# Reshaping a nanobody against a Nif11 domain

The target was a small, largely helical sequence from a Nif11 domain-containing protein of the Desulfovibrionaceae. The binder was a 125-residue nanobody. All structures and binding effects here were computed, and none was tested by experiment.

Target: MSIDDALAYMKRMREDPAFRTQVQALHDGDDQDAAWAFVKEQGYEFNFSEFLQAQQEDMESLTLATPQ

Starting nanobody: QVQLVESGGGVVQPGRSLRLSCAASGSSFIIYVMGWYRQAPGKQRELVASIIVAFGSTNYADSVKGRFTISRDNSKNTMYLQMNSLKPEDTAVYYCYASASSSSELSFLLPEDYWGQGTQVTVSS

Predicted starting complex, target first:
């Protein structure tokens, strides 16, 4: 489990539409644990606290995005 | 979904203070992190301050440390930026940002980015 794994997950979700679609589909199913299990299987291990910290750190990367 | 509305911008003299507000509204959402960005003419947008909503953990750009304070009132879903000792280089459009998801789906793995429309802050004599 690590903040670095959470950051890598966020990068993958941004860069890989197929991956994002699959995570969304598993999340939309009846089993909340399915999306977590898939994300872990893909090599991303983090907890809720680590994900929140990663989101705060990832805010530095949003300086290149254009507001819509 | 989440809508962010900024207020509190204006024109002030150097050394004065302003307080920006960002009200978050919408149905059935959880906000994970919030923050303020700013963009001056001809410059890249920069992160000014951030807060992890659940923990209250804050972070600041070096250029504003000691002068700006980010805070949040959970009862109103409103974030604030207290800007003290304002300088001309603080002149910019300030944008509210939030990362949030629908609370009805426990979707913290799938947060989305939300932006306000911006509020102008001008610091000049």
């Amino acid at each position: 489990m690590s903040i670095d794994d959470a950051l890598a997950y966020m990068k993958r979700m941004r860069e890989d539409p197929a991956f994002r679609t699959q995570v969304q589909a598993l999340h939309d199913g009846d089993d909340q644990d399915a999306a977590w299990a898939f994300v872990k299987e893909q090599g991303y291990e983090f907890n809720f606290s680590e994900f929140l910290q990663a989101q705060q750190e990832d805010m530095e990367s949003l300086t290149l995005a254009t507001p819509q | 979904q989440v809508q962010l509305v900024e207020s509190g911008g204006g024109v002030v003299q150097p050394g004065r203070s302003l307080r920006l507000s960002c009200a978050a509204s919408g149905s059935s959402f959880i906000i994970y992190v919030m923050g303020w960005y700013r963009q001056a003419p001809g410059k890249q947008r920069e992160l000014v301050a951030s807060i992890i909503v659940a923990f209250g953990s804050t972070n600041y750009a070096d250029s504003v440390k000691g002068r700006f304070t980010i805070s949040r009132d959970n009862s109103k879903n409103t974030m604030y930026l207290q800007m003290n000792s304002l300088k001309p280089e603080d002149t910019a459009v300030y944008y509210c940002y939030a990362s949030a998801s629908s609370s009805s789906e426990l979707s913290f793995l799938l947060p989305e980015d939300y932006w306000g429309q911006g509020t102008q802050v001008t610091v000049s004599s």

Numbering runs sequentially along each chain and follows no antibody scheme. The nanobody's CDR1 and CDR2 loops and its framework lay along the target's helical stretch from F48 to L62, while CDR3 reached across to target residues including Y9, H27 and W36. Each mutant was built from the running best and compared with it.

## The three binding loops

S28N changed a CDR1 serine that had no steady contact with the target. All told, the variant was predicted to bind about as strongly, and it was not kept. The asparagine found no partner either, which probably explains the indifference.

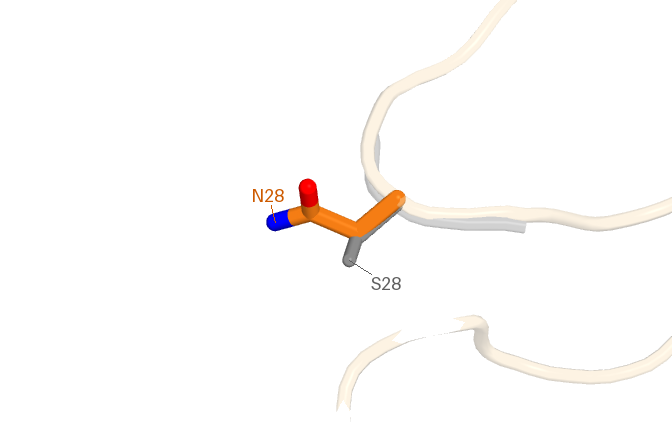
Binder substitution S28N, with the old side chain gray and the new one orange; target residues, blue in these close-ups, are too distant to appear. In every panel, a dashed line is a polar contact in that particular model; the discussion ignores those that don't recur across predictions.

I51G/S57D/L106I altered CDR2 and CDR3. Binder I51 had grazed target Q56, the backbone of S57 had hydrogen-bonded to that glutamine, and L106 had brushed target H27 and Q32. This form was predicted to grip far less tightly and was dropped. No reliable pose emerged. Glycine may have loosened CDR2, or aspartate may have been repelled by the acidic target, but the effects could not be separated.

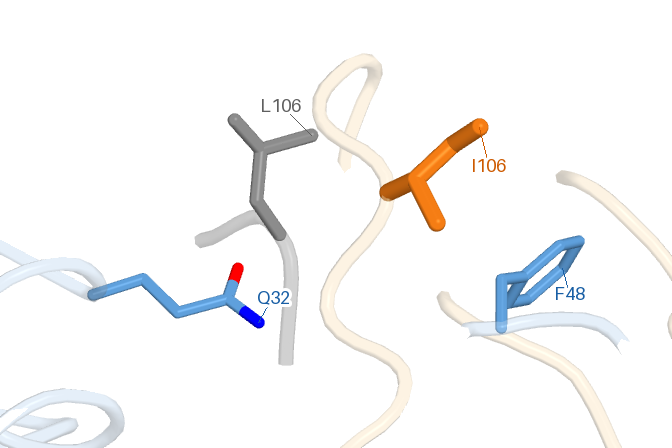
Binder substitution L106I, with target Q32 and F48.

Y32L/E105P replaced a CDR1 tyrosine lying against target F48 and L52, and a CDR3 glutamate whose backbone bonded to target H27. Bearing these substitutions, the binder was predicted to bind more strongly, and it became the running best. Leucine kept both contacts and added target Q55, while proline only skimmed target H27 and Q32. Binder E112 gained a salt bridge to target R20, though binder V33 left target Q56. Proline may have stiffened CDR3, but neither substitution was tried alone.

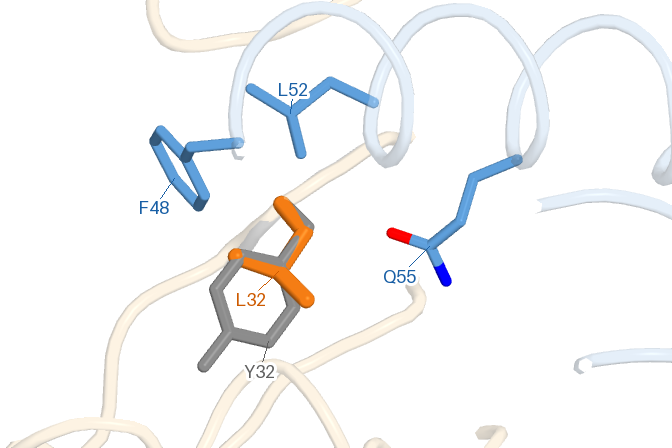
Binder substitution Y32L, with target F48, L52 and Q55.

S57L revisited the CDR2 serine whose backbone bonded to target Q56. The modelled binding was essentially unchanged, so serine stayed. The bond survived, as a backbone interaction can when the side chain changes. Elsewhere, binder F108 reached target W36 and the salt bridge to target R20 disappeared.

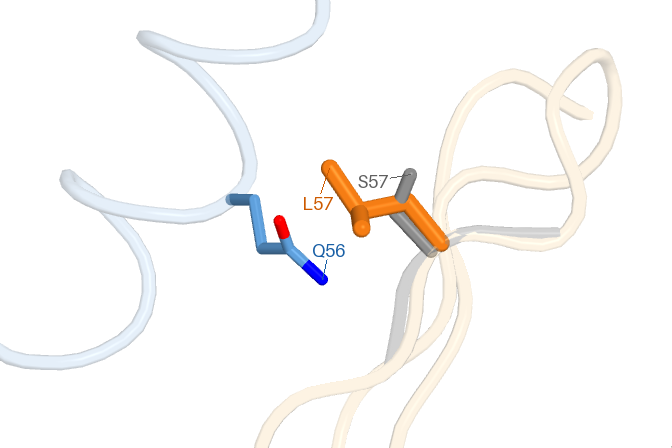
Binder substitution S57L, with target Q56.

L110S shortened a CDR3 leucine nestled against target V23, Q24 and H27. This form was predicted to hold the target far less tightly and was discarded. It could not be placed with confidence. A small polar serine probably could not cover the surface that leucine had buried, marking L110 as a likely anchor.

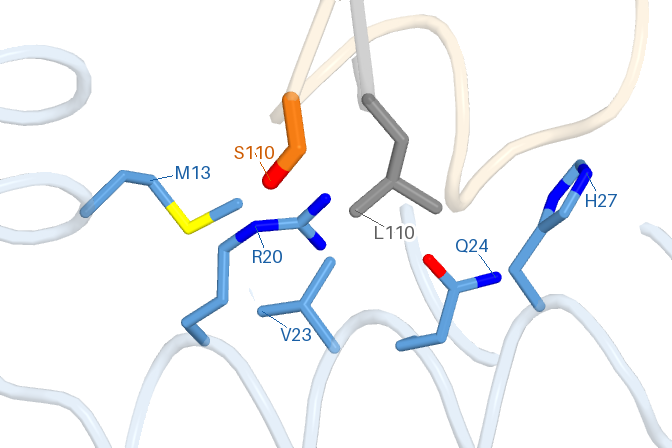
Binder substitution L110S laid onto the earlier design's pose, with target M13, R20, V23, Q24 and H27.

## Along the target helix from F48 to L62

N59L/S99Y changed a CDR2 asparagine at the fringe of target Q56 and a CDR3 serine hydrogen-bonded to target Q55. With these substitutions, predicted binding was much weaker, and the mutant was set aside. Yet the leucine packed against target Q56, and the tyrosine kept a bond to target Q55 while resting on it and F51. Although binder L32 lost target Q55, the contacts did not explain so large a fall.

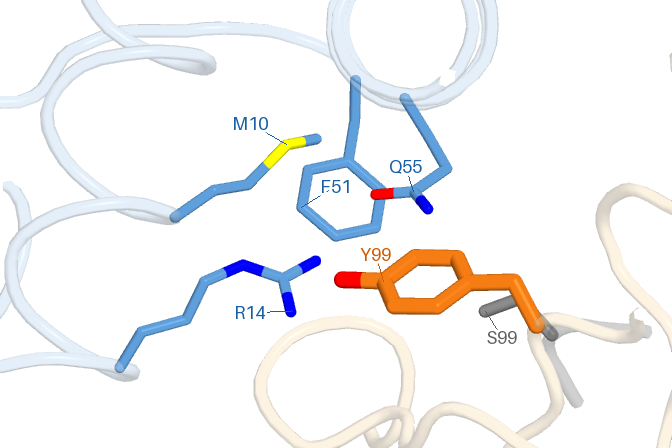
Binder substitution S99Y, with target M10, R14, F51 and Q55.

S50K/Y97S replaced a CDR2 serine that bonded to target Q56 and touched M59, and a CDR3 tyrosine lying on target M59 and L62. All told, the variant was predicted to bind far more weakly and was rejected. Its pose was uncertain. Lysine may have crowded a snug site, and serine may have left nonpolar target surface uncovered.

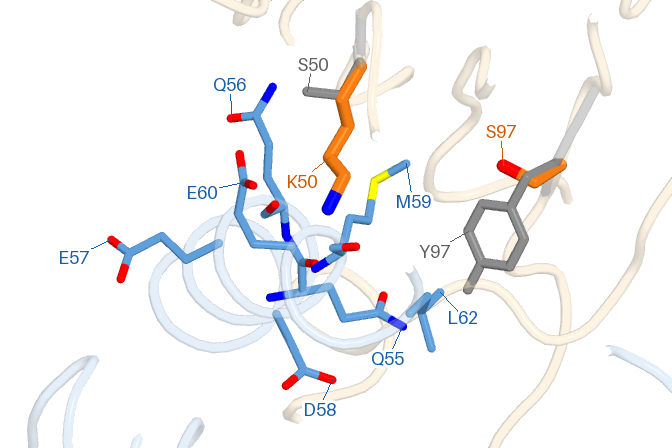
Binder substitutions S50K/Y97S laid onto the earlier design's pose, with target Q55, Q56, E57, D58, M59, E60 and L62.

L32Y/F55Y/S57T altered CDR1 and CDR2. Binder L32 had touched target F48, L52 and Q55, binder F55 had rested on target S49 and L52, and the S57 backbone had bonded to target Q56. This form was predicted to grip more tightly and became the running best. The restored Y32 met target F48, F51 and L52. Binder Y55 kept its packing and added a hydrogen bond to target S49, plausibly through its new hydroxyl, while T57 retained the backbone bond. The framework also gained contacts with target T63 and P67. The credit belonged to the set as a whole.

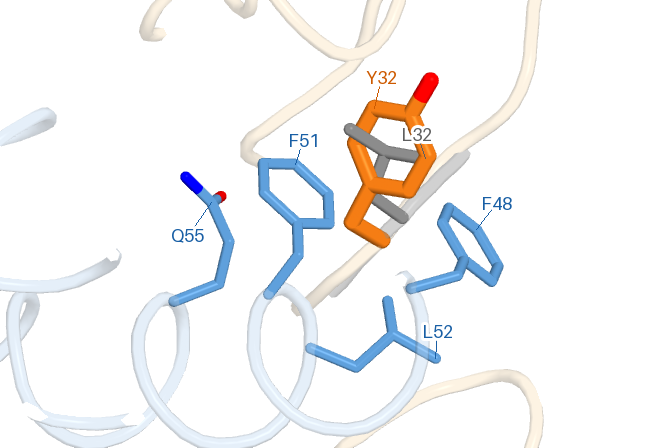
Binder substitution L32Y, with target F48, F51, L52 and Q55.

## CDR3 near target R20 and H27

L106I/P111V changed a leucine that lightly touched target H27, Q32, D33 and W36, and a proline that sat on target F51 and bonded through its backbone to target R20. Bearing this pair, the binder was expected to bind much less strongly and was not retained. Valine preserved the proline's contacts, but isoleucine made no steady ones. Binder S107 lost its bond to target H27, and binder Y55 its packing on target S49. Either beta-branched newcomer might have distorted the loop.

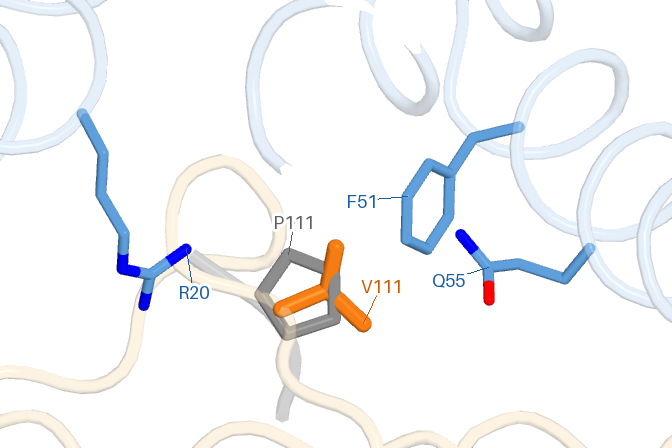
Binder substitution P111V, with target R20, F51 and Q55.

S107Y/L110E replaced the serine bonded to target H27 and the leucine against target V23, Q24 and H27. The variant's predicted binding was far weaker, and it was abandoned. No dependable pose was found. As with L110S, removing the nonpolar leucine was a likely cause, although the bulky tyrosine could have contributed.

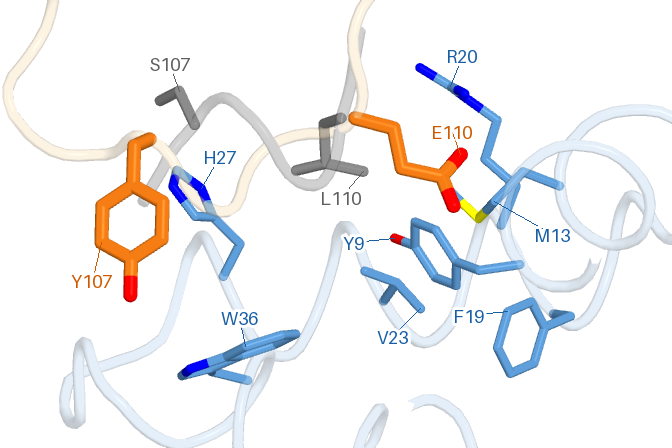
Binder substitutions S107Y/L110E laid onto the earlier design's pose, with target Y9, M13, F19, R20, V23, H27 and W36.

## CDR1 and its neighbors

Y32L/V33Y/A54S changed the tyrosine on target F48, F51 and L52, a valine on target Q55, Q56 and M59, and a CDR2 alanine just reaching target L52. This form was predicted to grip far less tightly and was dropped. Leucine lost target F51, the new tyrosine kept the valine's partners, and serine made only glancing contact. Framework residues Y37, R45 and L47 each lost an interaction. Since leucine at 32 had been tolerated before, the larger residue at 33 may have nudged the framework away.

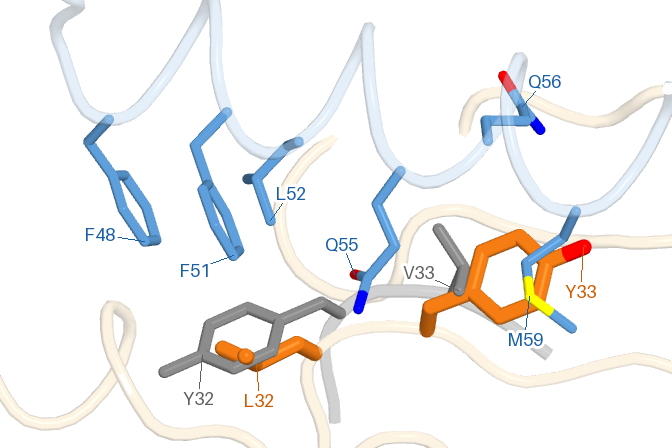
Binder substitutions V33Y and Y32L, with target F48, F51, L52, Q55, Q56 and M59.

Y32E changed only that tyrosine on target F48, F51 and L52. Carrying it, the binder was predicted to bind less strongly, so tyrosine remained. Glutamate touched just target L52, and the framework contacts with target T63 and P67 went. A charged side chain probably suited this nonpolar patch less well than tyrosine or leucine.

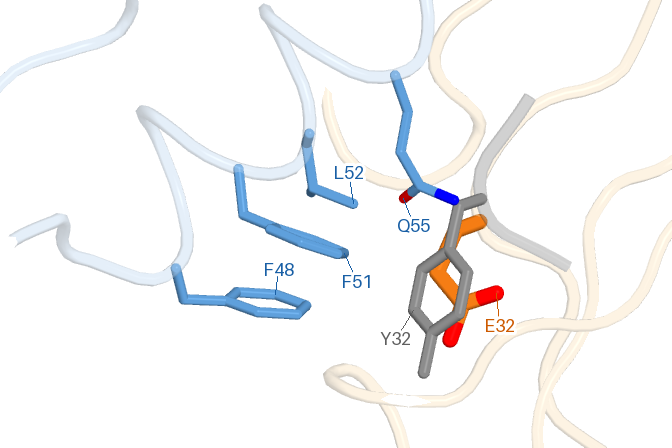
Binder substitution Y32E, with target F48, F51, L52 and Q55.

## CDR3 beside target F51

P111W replaced the proline that rested on target F51 and made a backbone bond to target R20. All told, the variant was predicted to bind more strongly, and it became the running best. Tryptophan kept both interactions and spread onto target Y9, M10, M13 and Q55, while the backbone of binder L110 also bonded to target R20. The broad ring apparently filled a mostly hydrophobic pocket that proline had only begun to occupy.

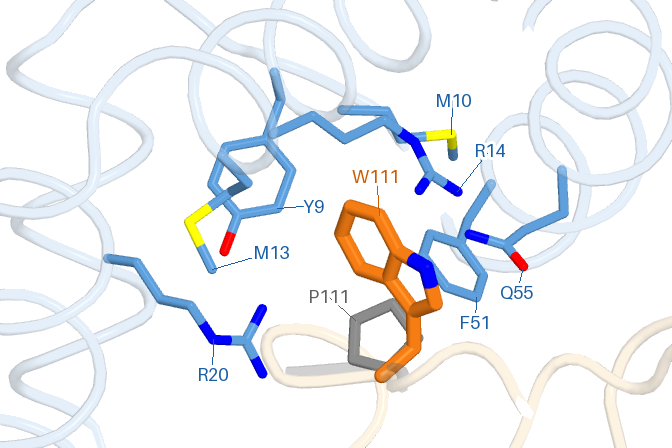
Binder substitution P111W, with target Y9, M10, M13, R14, R20, F51 and Q55.

W111N exchanged that tryptophan, packed among target Y9, M10, M13, F51 and Q55, for asparagine. This form had a far weaker predicted grip and was discarded. It gave no trustworthy pose. A small polar amide presumably offered neither tryptophan's coverage nor proline's rigid, nonpolar ring.

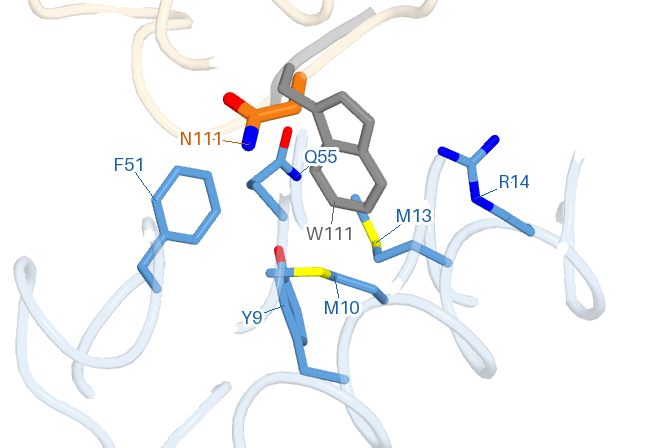
Binder substitution W111N laid onto the earlier design's pose, with target Y9, M10, M13, R14, F51 and Q55.

## Nonpolar side chains across the loops

I52E/L109T changed a CDR2 isoleucine on target L52, Q53 and Q56, and a CDR3 leucine lodged among target Y9, A35, W36 and F46, with a backbone bond to that Y9. Bearing both, the binder was predicted to bind far less strongly and was rejected. The complex could not be modelled confidently. Both substitutions put polar groups into largely nonpolar packing, so either could have been costly.

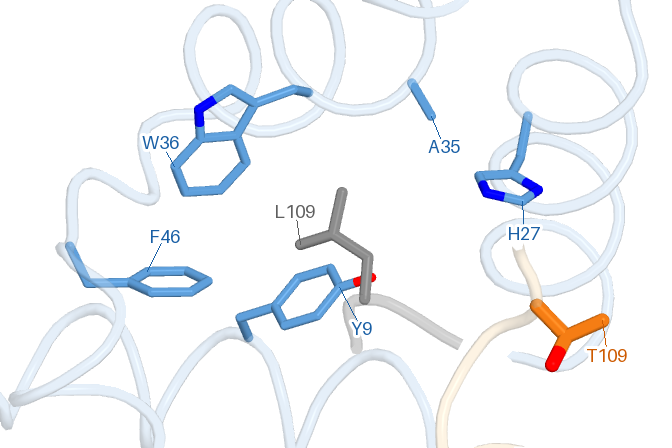
Binder substitution L109T laid onto the earlier design's pose, with target Y9, H27, A35, W36 and F46.

I52T altered just the isoleucine on target L52, Q53 and Q56. The variant was computed to bind more weakly, and isoleucine stayed. Threonine reached only target Q56; binder V33 lost that glutamine, and binder S107 its bond to target H27. Threonine shares isoleucine's branching, so length and hydrophobicity probably mattered here.

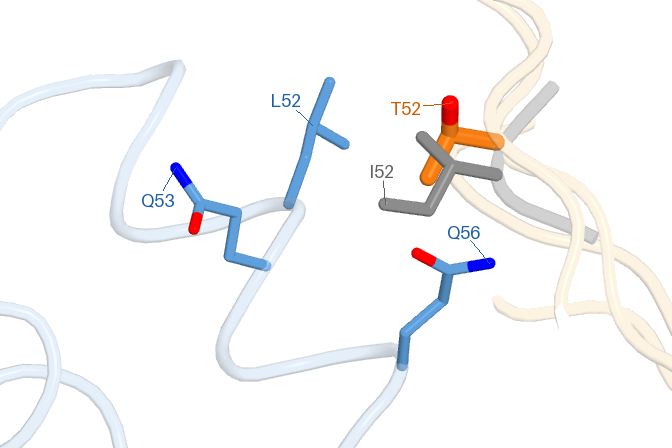
Binder substitution I52T, with target L52, Q53 and Q56.

V33W/W111V replaced the valine on target Q55, Q56 and M59 and the tryptophan in the pocket beside target F51. This form was predicted to grip much less tightly and was not kept. Binder V111 retained only target F51 and the backbone bond to R20. Binder W33 traded target Q56 for L62, while binder Y37, L47 and S50 each lost a contact. An emptied pocket and crowding at 33 were both plausible causes.

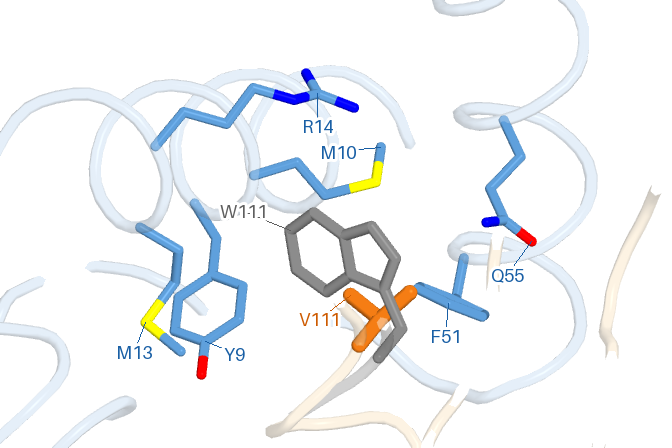
Binder substitution W111V, with target Y9, M10, M13, R14, F51 and Q55.

## The whole interface

The best design overall was the P111W mutant. It differed from the start by F55Y/S57T/E105P/P111W, position 32 having returned to tyrosine. It had a confidently modelled interface and was predicted to bind far more strongly than the starting nanobody.

Final nanobody: QVQLVESGGGVVQPGRSLRLSCAASGSSFIIYVMGWYRQAPGKQRELVASIIVAYGTTNYADSVKGRFTISRDNSKNTMYLQMNSLKPEDTAVYYCYASASSSSPLSFLLWEDYWGQGTQVTVSS

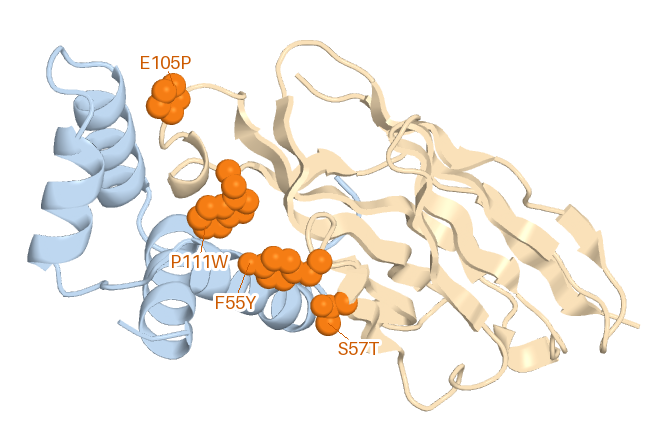
The final complex, with the target pale blue, the binder pale orange and side chains that differ from the start as orange spheres.

## What this target wants

The predictions favored a hydrophobic run in CDR3, with binder F108 on target F48 and F51, L109 near target W36, L110 against target V23, and W111 reaching target Y9, M10 and M13. Evidence was clearest for leucine at 110 and tryptophan at 111, where single substitutions isolated the effects.

Along the target helix, the models favored an uncharged, bulky residue at binder position 32, such as tyrosine, and isoleucine at 52. Binder Y37, L47 and Y97 covered target M59, while binder S50, S99 and S107 supplied hydrogen bonds from compact side chains. Binder Y55, T57 and P105 arrived in favorable combinations, with their individual worth unknown. Positions 28 and 57 tolerated the single changes tried.

The predictions argued against small polar or charged replacements at binder positions 32, 52, 110 and 111. Less certainly, because the substitutions came in groups, they discouraged enlarging positions 33, 50, 99 and 107, shrinking 51, 97 or 109, and placing isoleucine at 106. Extra contact appeared most useful where it filled a nonpolar pocket and left neighboring interactions intact.